How do you hold on to a surface that is crowded with arginines but also has bulky aromatic rings and a polar loop? That is the problem posed by this site on the DUF3024 domain-containing protein from Actinomyces. The arginines call for acids, the rings call for packing, and a small binder has to do both with one sheet. The structures and outcomes here are all computed, not measured: "better" or "worse" reflects how a structure prediction model scores each variant's interface, and whether any of these designs binds is unknown.

Target sequence: MALPEAEVATIRRWCEELAPAREQGRLRLELATANTHATIFQVEPLPDGRPWRRPLARLRYIKYARMWSLYWVDRRGHFHEHRLPPVADVQVLLDHLASQEDPAFCH

Starting design, an 86-residue minibinder: DNPDITVVIKVSAEDDDGDIEYYFDVDVYRNGRDISDLAFVYAQYNEDEGVVIVYLKFDGKPFVVEKPVSDLAGAAREIRRIIRSQ

Structure prediction before any mutation:
């Protein structure tokens, strides 16, 4: 595993605690981790109960720099590096997402 | 199967330090008119579970289909079949 465990725990807690406020608690956030990144998914139940799961954002960890970079997702599901520079404290990127001021992450 | 629907699929894979991600770039046409924004959202191939999950939107109504598939080529064929059956 290449991701720092403490910061992944921070991202996971963020997903569990902060995201539902925007949609009256209907939306859940789920975190999927890989060797070099953590991807945040929005999950919404359809009327028949099946989950509508779509990517919201990706946090990529740059191991040698010990920094995180933010990625946005286009309509085809491809991730693109956001103009915000990499940061050492992943909370900075999470705060940006939580602000809902960036249209790349507003739906 | 709707013969007026044409589906064009470009499949690609990205290897990110051993994490393989599959992408389906899908364009949908009805009688030559690009209706992709009205008909398709995205698709996801879960290799470990052997399924493809296809997220659709027809006339503004969201719709999800999950089907078993054995490989990437099978996933692409199933995406085409699902879209053409709408």
């Amino acid at each position: 595993m290449a991701l720092p465990e403490a910061e992944v725990a921070t991202i996971r807690r963020w997903c569990e605690e902060l995201a539902p406020a925007r949609e009256q608690g209907r939306l859940r956030l789920e975190l999927a981790t890989a060797n070099t990144h953590a991807t945040i998914f929005q999950v919404e139940p359809l009327p028949d109960g099946r989950p509508w799961r779509r990517p919201l954002a990706r946090l990529r960890y740059i191991k040698y720099a010990r920094m995180w970079s933010l990625y946005w997702v286009d309509r085809r599901g491809h991730f693109h590096e956001h103009r915000l520079p990499p940061v050492a404290d992943v909370q900075v990127l999470l705060d940006h997402l939580a602000s809902q001021e960036d249209p790349a992450f507003c739906h | 199967d709707n013969p007026d629907i044409t589906v064009v699929i470009k499949v690609s894979a990205e290897d990110d330090d051993g994490d393989i991600e599959y992408y389906f770039d899908v364009d949908v046409y009805r009688n030559g008119r690009d209706i992709s924004d009205l008909a398709f959202v995205y698709a996801q191939y879960n290799e470990d579970e052997g399924v493809v999950i296809v997220y659709l939107k027809f006339d503004g109504k969201p719709f999800v289909v999950e089907k078993p598939v054995s490989d990437l080529a099978g996933a692409a064929r199933e995406i085409r079949r699902i879209i053409r059956s709408q």

On the target, Trp52, Arg53, Arg54, Arg58, Arg60 and His78 lie in strands, while Asn35, Thr36, Arg75 and Arg76 lie in loops. In the starting model, the binder's acids face several of those arginines, and its Val41, Tyr55, Pro62 and Val64 cover target Trp52. Each mutant below is compared with the template, meaning the best design so far.

### Mutant 1: D19N + D25L + Y55E

The template is the starting design, and this triple mutant is far inferior to it by the score, so the template stays. In the template, strand 2 of the binder places the Asp19 side chain on the backbone of target Asn35, and Asp25 against target Arg76 with a hydrogen bond to His78. On strand 4, binder Tyr55 packs on target Trp52 and Arg53. The model finds no dependable placement for the mutant, so there are no new contacts to read. One likely factor is that leucine at 25 can neither hydrogen-bond to His78 nor offer a charge to Arg76, but the three replacements can't be separated.

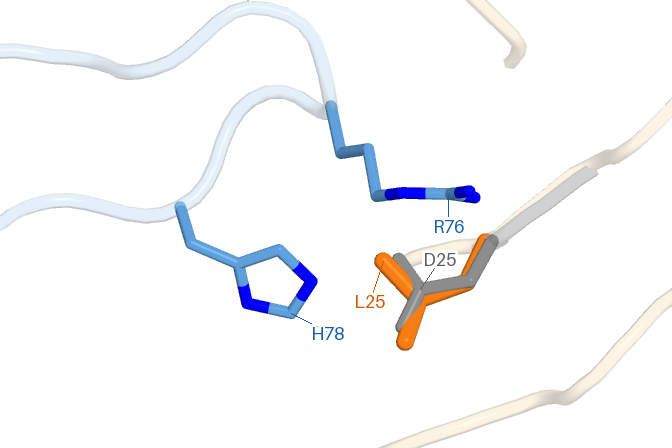
The D25L replacement laid onto the earlier design's pose, old side chain gray and new one orange, with target Arg76 and His78 in blue. The close-ups each come from a single predicted structure, whose polar contacts are dashed; some don't hold up in repeat predictions, and the text doesn't count them.

### Mutant 2: D17N + D19R + E21I + V64I

Again the modelled interface deteriorates badly, and the starting design remains the template. Binder Asp17, in a loop, gives a backbone hydrogen bond to target Asn35 and packs on Thr36. Asp19 also holds Asn35, Glu21 on strand 2 forms a salt bridge with target Arg58, and Val64 on strand 5 packs on target Leu46 and Trp52. None of this can be traced in the mutant, whose pose is unreliable. Isoleucine at 21 has no charge to offer Arg58, which probably hurts, though the other three changes may matter as much.

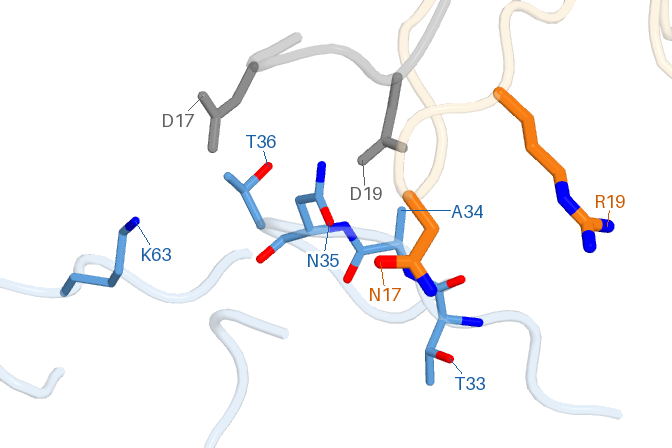
D17N and D19R laid onto the earlier design's pose, with target Thr33, Ala34, Asn35, Thr36 and Lys63.

### Mutant 3: Q44E

This single replacement leaves the score essentially unchanged, and the template is kept. Binder Gln44, on strand 3, has no lasting contact with the target. Glu44 gains a salt bridge with target Arg53, as opposite charges would suggest. In this context, the extra contact brings no predicted benefit, and the contacts don't say why.

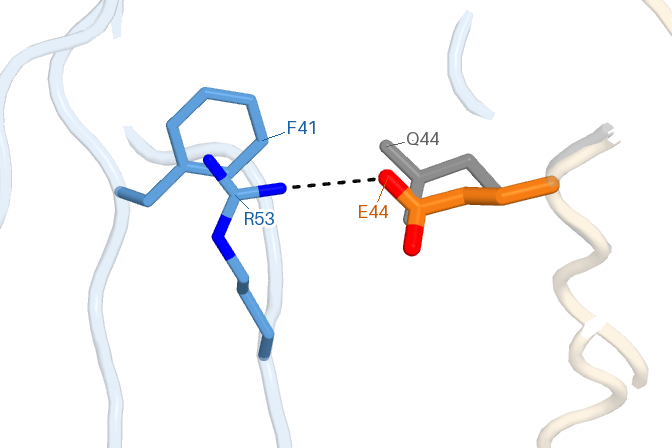
Q44E beside target Phe41 and Arg53.

### Mutant 4: Y23L + F24T + Q44M

The mutant is far inferior by the score, and the starting design is still the template. Binder Tyr23, on strand 2, packs on target Gly77 and His78. Its neighbour Phe24 only grazes target Arg76, and Gln44 has no steady partner. The model can't place the mutant with any certainty. Leucine lacks the aromatic ring that Tyr23 sets against His78, a plausible part of the loss, but not one this combination can isolate.

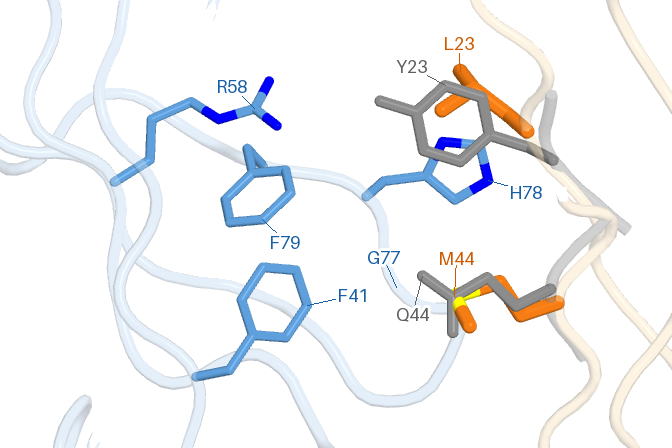
Y23L and Q44M laid onto the earlier design's pose, with target Phe41, Arg58, Gly77, His78 and Phe79.

### Mutant 5: Y23L + V26I + V41G + L56Y

Here too the modelled interface deteriorates sharply, and the template doesn't change. Besides Tyr23, the edits touch binder Val41 on strand 3, which packs on target Trp52, and two residues with only marginal contacts: Val26 near Arg76 and Leu56 near Trp52. No trustworthy pose emerges. Glycine has no side chain to cover Trp52, which may contribute, but blame can't be divided among four changes.

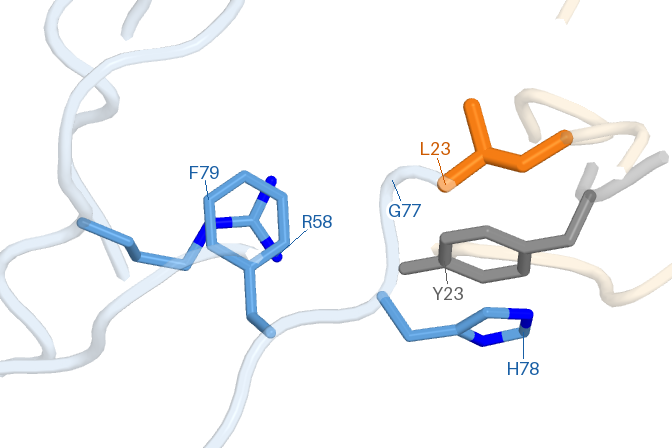
Y23L laid onto the earlier design's pose, with target Arg58, Gly77, His78 and Phe79.

### Mutant 6: P62K

This one is far superior by the score and becomes the new template. Pro62, on binder strand 5, packs on target Leu46 and Trp52. Lys62 gives up Leu46, keeps Trp52, and adds packing and a salt bridge with target Glu44. The likely reason is charge: lysine meets a rare acid on this arginine-rich face. Elsewhere, binder Phe40 now packs on Trp52 and Arg54, while the loop contacts around Asn35 are rearranged, with Asp17 losing its backbone hydrogen bond. As this is a single replacement, the predicted gain belongs to it.

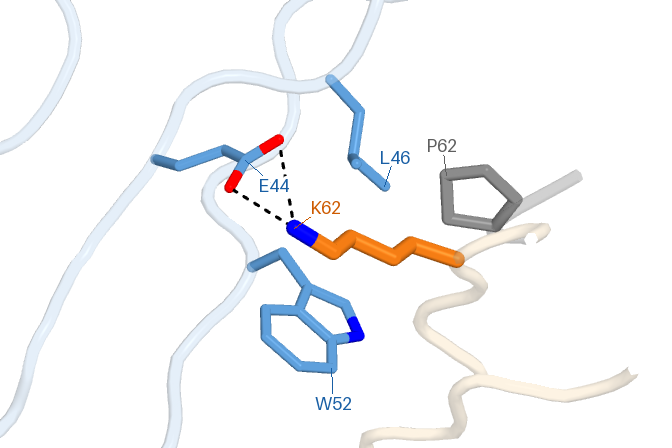
P62K with target Glu44, Leu46 and Trp52.

### Mutant 7: S36D + A39V + N46D + F63Y

Built on the Lys62 design, this mutant is superior by the score and takes over as the template. Ser36, in a binder loop, packs on target Arg76; Asp36 instead packs on target Arg75 and forms a salt bridge with it, while neighbouring Asp37 loses its own salt bridge to Arg75. Val39 and Asp46 make no steady contact, and residue 63 keeps its backbone hydrogen bond to target Trp52 whether it is Phe or Tyr. The Asp17 and Asp19 contacts with Asn35 return. An acid at 36 suits Arg75, but the improvement belongs to the group of four.

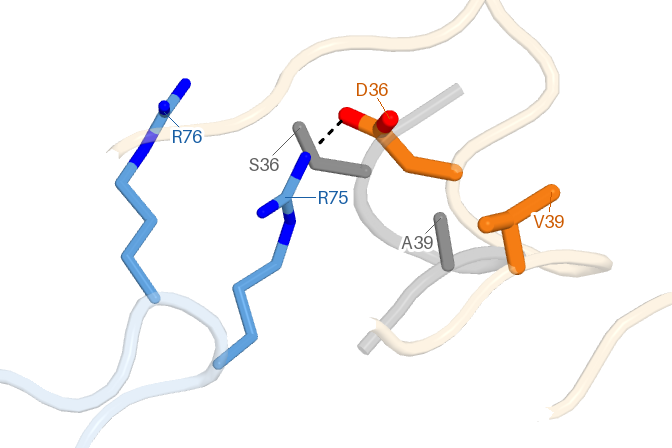
S36D and A39V near target Arg75 and Arg76.

### Mutant 8: F24P + Y42F + Y55E + L56E

By the score, this mutant is far inferior, so the template stands. Binder Tyr42 packs on target Phe41 and Pro55. Tyr55 packs on Trp52 and Arg53 and hydrogen-bonds to Arg53, and Leu56 gives a backbone hydrogen bond to Trp52. The mutant's pose is too uncertain to show what replaces them. Glutamate at 55 has no ring to lay against Trp52, a probable cost, though the other changes are tangled up with it.

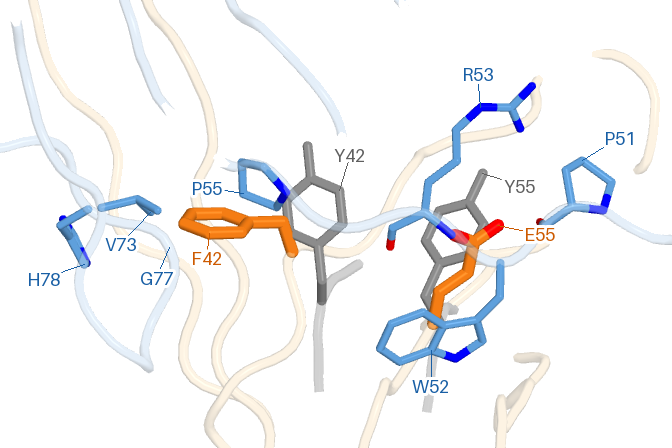
Y42F and Y55E laid onto the earlier design's pose, with target Pro51, Trp52, Arg53, Pro55, Val73, Gly77 and His78.

### Mutant 9: Q44E + K61N + V64A

The modelled interface deteriorates, and the template is unchanged. Glu44 packs on target Arg53 and forms a salt bridge with it. Ala64 keeps the backbone hydrogen bond to target Arg50 but loses valine's packing on Arg50 and Trp52, as expected of a smaller side chain. Residue 61 touches nothing before or after. At a distance, binder Asp16 loses Arg58, Asp27 loses its salt bridge with Arg75, and Asp36 no longer packs on Arg75. The contacts don't show which replacement sets this off.

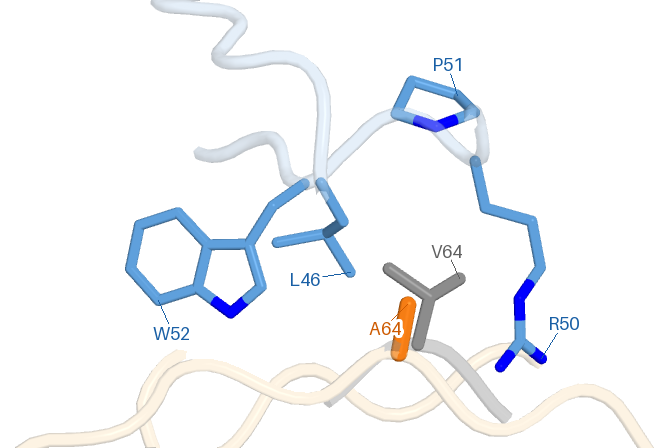
V64A with target Leu46, Arg50, Pro51 and Trp52.

### Mutant 10: L56R

This single replacement is far inferior by the score, and the template is retained. Leu56, on strand 4, gives a backbone hydrogen bond to target Trp52; Arg56 merely grazes that residue. The same three distant contacts vanish as in mutant 9. A large, charged side chain probably fits poorly where a compact hydrophobic one sat, and here the drop can be pinned on position 56.

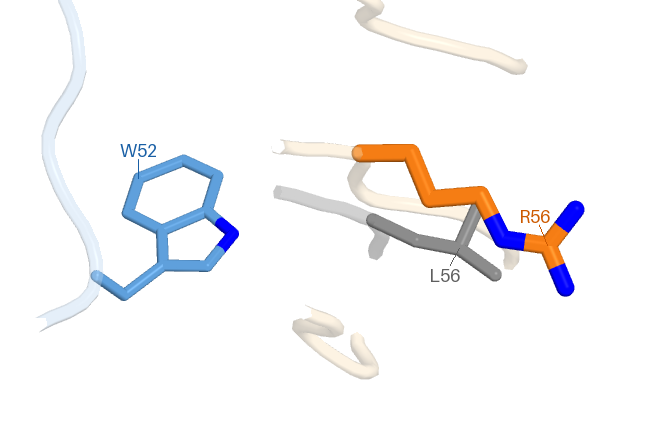
L56R beside target Trp52.

### Mutant 11: Q44E + V64A + D71N

Superior by the score, this mutant becomes the template. Glu44 forms its salt bridge with target Arg53, Ala64 keeps only the backbone hydrogen bond to Arg50, and residue 71, in a loop, has no steady contact either way. Binder Tyr42 gains packing on target Gly77, while Asp19 loses some of its hold on Asn35 and Tyr55 its hydrogen bond to Arg53. Mutant 9 shares the first two replacements, so the difference between the two lies in K61N versus D71N. Neither residue touches the target, and the contacts leave that unexplained.

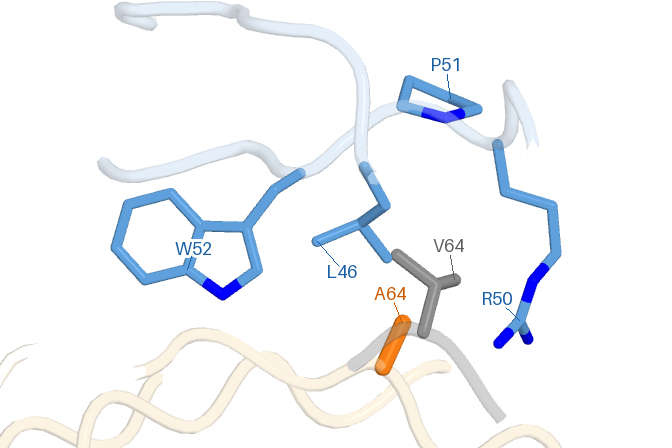
V64A in this mutant, with target Leu46, Arg50, Pro51 and Trp52.

### Mutant 12: D36S + V39A + Y63F + N71D

The score falls a long way, and the template holds. These replacements restore four residues of the starting design. Ser36 only brushes target Arg75, where Asp36 packs and forms a salt bridge. Phe40 stops packing on Arg75, and Val41 loses its backbone-to-backbone hydrogen bonds with Arg75 and Gly77. Residue 63 still gives its backbone hydrogen bond to Trp52. Losing the negative charge at 36 probably loosens this edge, although four changes came together.

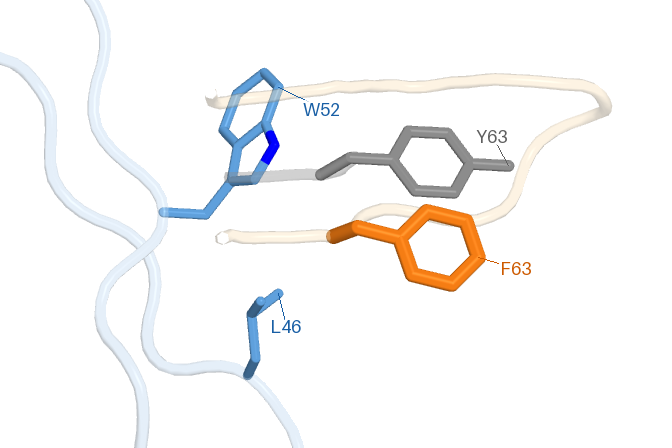
Y63F with target Leu46 and Trp52.

### Mutant 13: D25N + F40M + E44F

This mutant is inferior by the score, and the template is kept. Asn25 still packs on target His78 but loses Arg76 and the hydrogen bond to His78. Met40 packs on Trp52, Arg54 and Arg75 just as Phe40 does, and Phe44 has no steady contact in place of the salt bridge to Arg53. Binder Asp16 swaps His37, Arg58 and Arg60 for Asn35. Two acids facing arginines are gone, a likely factor, but the shares are unknown.

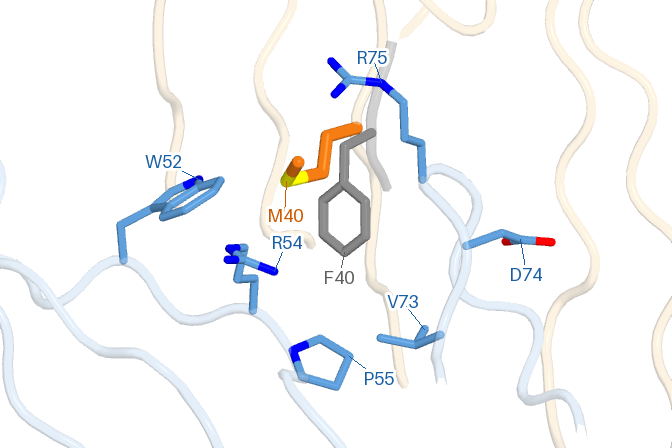
F40M with target Trp52, Arg54, Pro55, Val73, Asp74 and Arg75.

### Mutant 14: D27E + E44K + L56H + K57N

The modelled interface deteriorates, so the template stays. Asp27, on strand 2, forms salt bridges with target Arg75 and Arg76; the longer Glu27 keeps only Arg76. Lys44 has no steady contact, His56 retains the backbone hydrogen bond to Trp52, and Asn57 loses most of lysine's packing on Trp52. Asp16 again turns from the arginines to Asn35. Lysine at 44 carries the same charge as Arg53, which plausibly counts against it, within a combination of four.

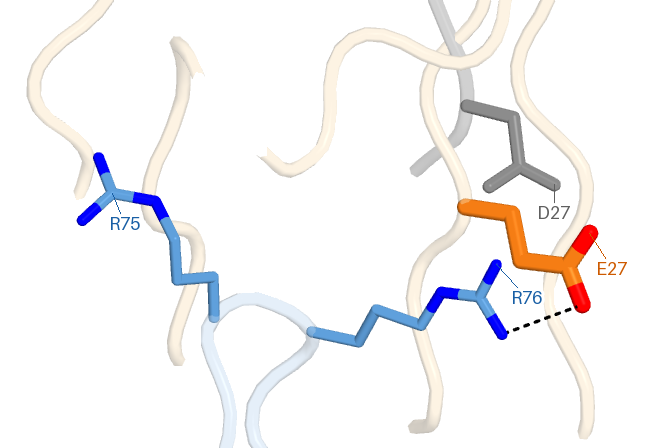
D27E with target Arg75 and Arg76.

### Mutant 15: D19Q + D27S + Y55F + L56F

By the score this is inferior, with no change of template. Gln19 packs on Asn35 but loses the hydrogen bond to its backbone, and Ser27 has only a hydrogen bond to Arg76. Phe55 packs on Trp52 and Arg53 as tyrosine does, and Phe56 keeps its backbone hydrogen bond. Both Asp16 and Glu21 lose Arg58. The missing charge at 27 is a reasonable suspect, though not an isolated one.

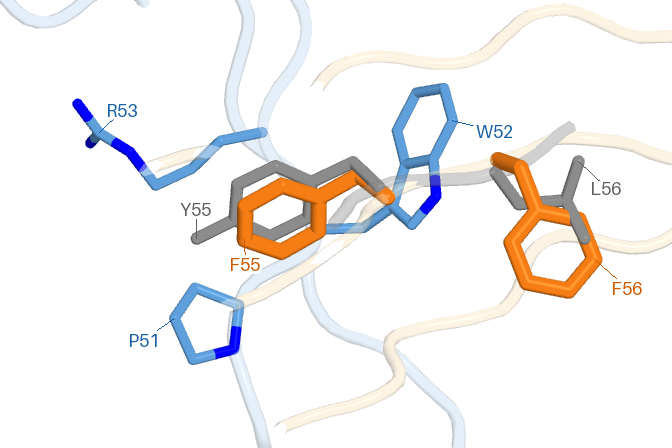
Y55F and L56F with target Pro51, Trp52 and Arg53.

### Mutant 16: D25E + F40Y + Y55K

A far inferior score leaves the template in place. Asp25 holds target Arg76 and His78, Phe40 packs on Trp52, Arg54 and Arg75, and Tyr55 covers Trp52 and Arg53. The mutant has no pose firm enough to compare. Lysine at 55 would bring positive charge to Arg53 and remove the ring, a probable handicap, but the other two replacements also remain in question.

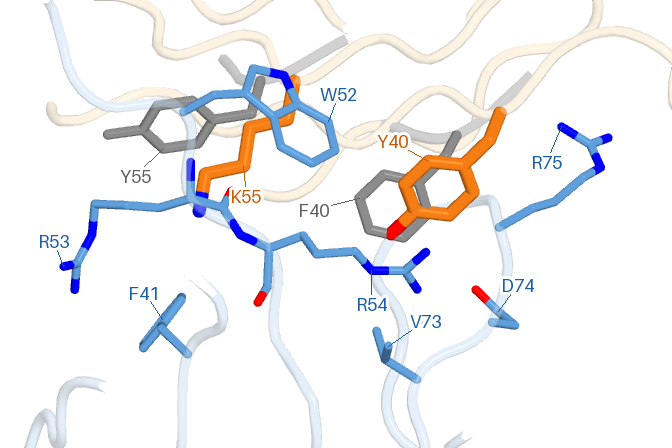
F40Y and Y55K laid onto the earlier design's pose, with target Phe41, Trp52, Arg53, Arg54, Val73, Asp74 and Arg75.

### Mutant 17: D19E + D27H + V39I + E44I

This mutant is inferior by the score, and the template survives. Glu19 barely reaches Asn35, so the extra length doesn't help. His27 packs on and hydrogen-bonds to Arg76 but has no salt bridge, Ile39 still only skims Arg75, and Ile44 loses Arg53. Asp16 once more trades His37, Arg58 and Arg60 for Asn35. Fewer acids facing the arginines would fit the decline, without showing which replacement matters most.

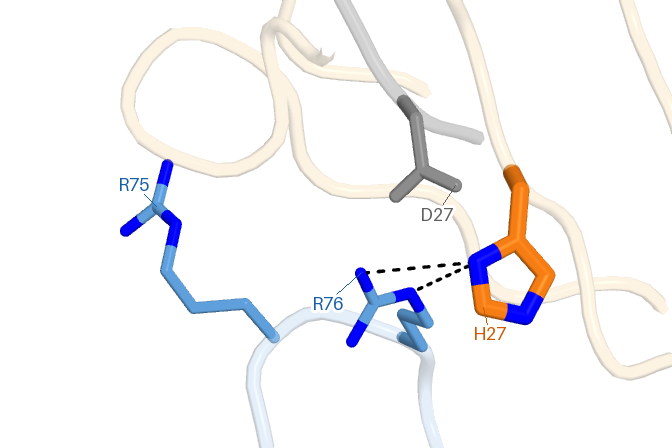
D27H with target Arg75 and Arg76.

### What this target wants from a binder

The best design overall is mutant 11, which also carries the replacements from mutants 6 and 7. It is far superior to the starting design by the score, and its predicted interface is a confident one.

Final design: DNPDITVVIKVSAEDDDGDIEYYFDVDVYRNGRDIDDLVFVYAEYDEDEGVVIVYLKFDGKKYAVEKPVSNLAGAAREIRRIIRSQ

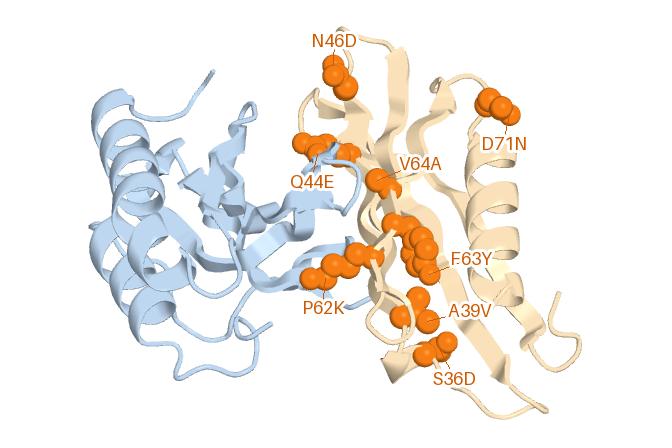
The whole final complex, target pale blue and binder pale orange, with side chains that differ from the start as orange spheres.

The predictions favor acids facing the target's arginines: Asp16 and Glu21 at Arg58, Asp27 at Arg75 and Arg76, Asp36 at Arg75, and Glu44 at Arg53. Length seems to matter too, since Glu at 19 or 27 keeps fewer contacts than Asp. Position 44 calls for caution: glutamate alone changes nothing in the starting design, yet Phe, Lys and Ile there all appear in inferior mutants. The clearest single lesson is Lys62, which pairs with the target's Glu44 while still packing on Trp52.

Around Trp52, the favored side chains are aromatic at 40 and 55, with leucine at 56. Tyr55 should not become charged, as both Glu and Lys there belong to far inferior mutants; Phe keeps the packing, but its own effect is untested. Arginine at 56 is the one harmful replacement tested alone. Tyr23 belongs against Gly77 and His78, since both mutants with leucine there collapse, though always in company. Asp19 and Asp25 are best left as they are, because every mutant that changes either one scores worse. Alanine is tolerated at 64, where the backbone does the holding.

Above all, avoid giving up acids along the arginine edge or placing positive charge beside it without an acidic partner.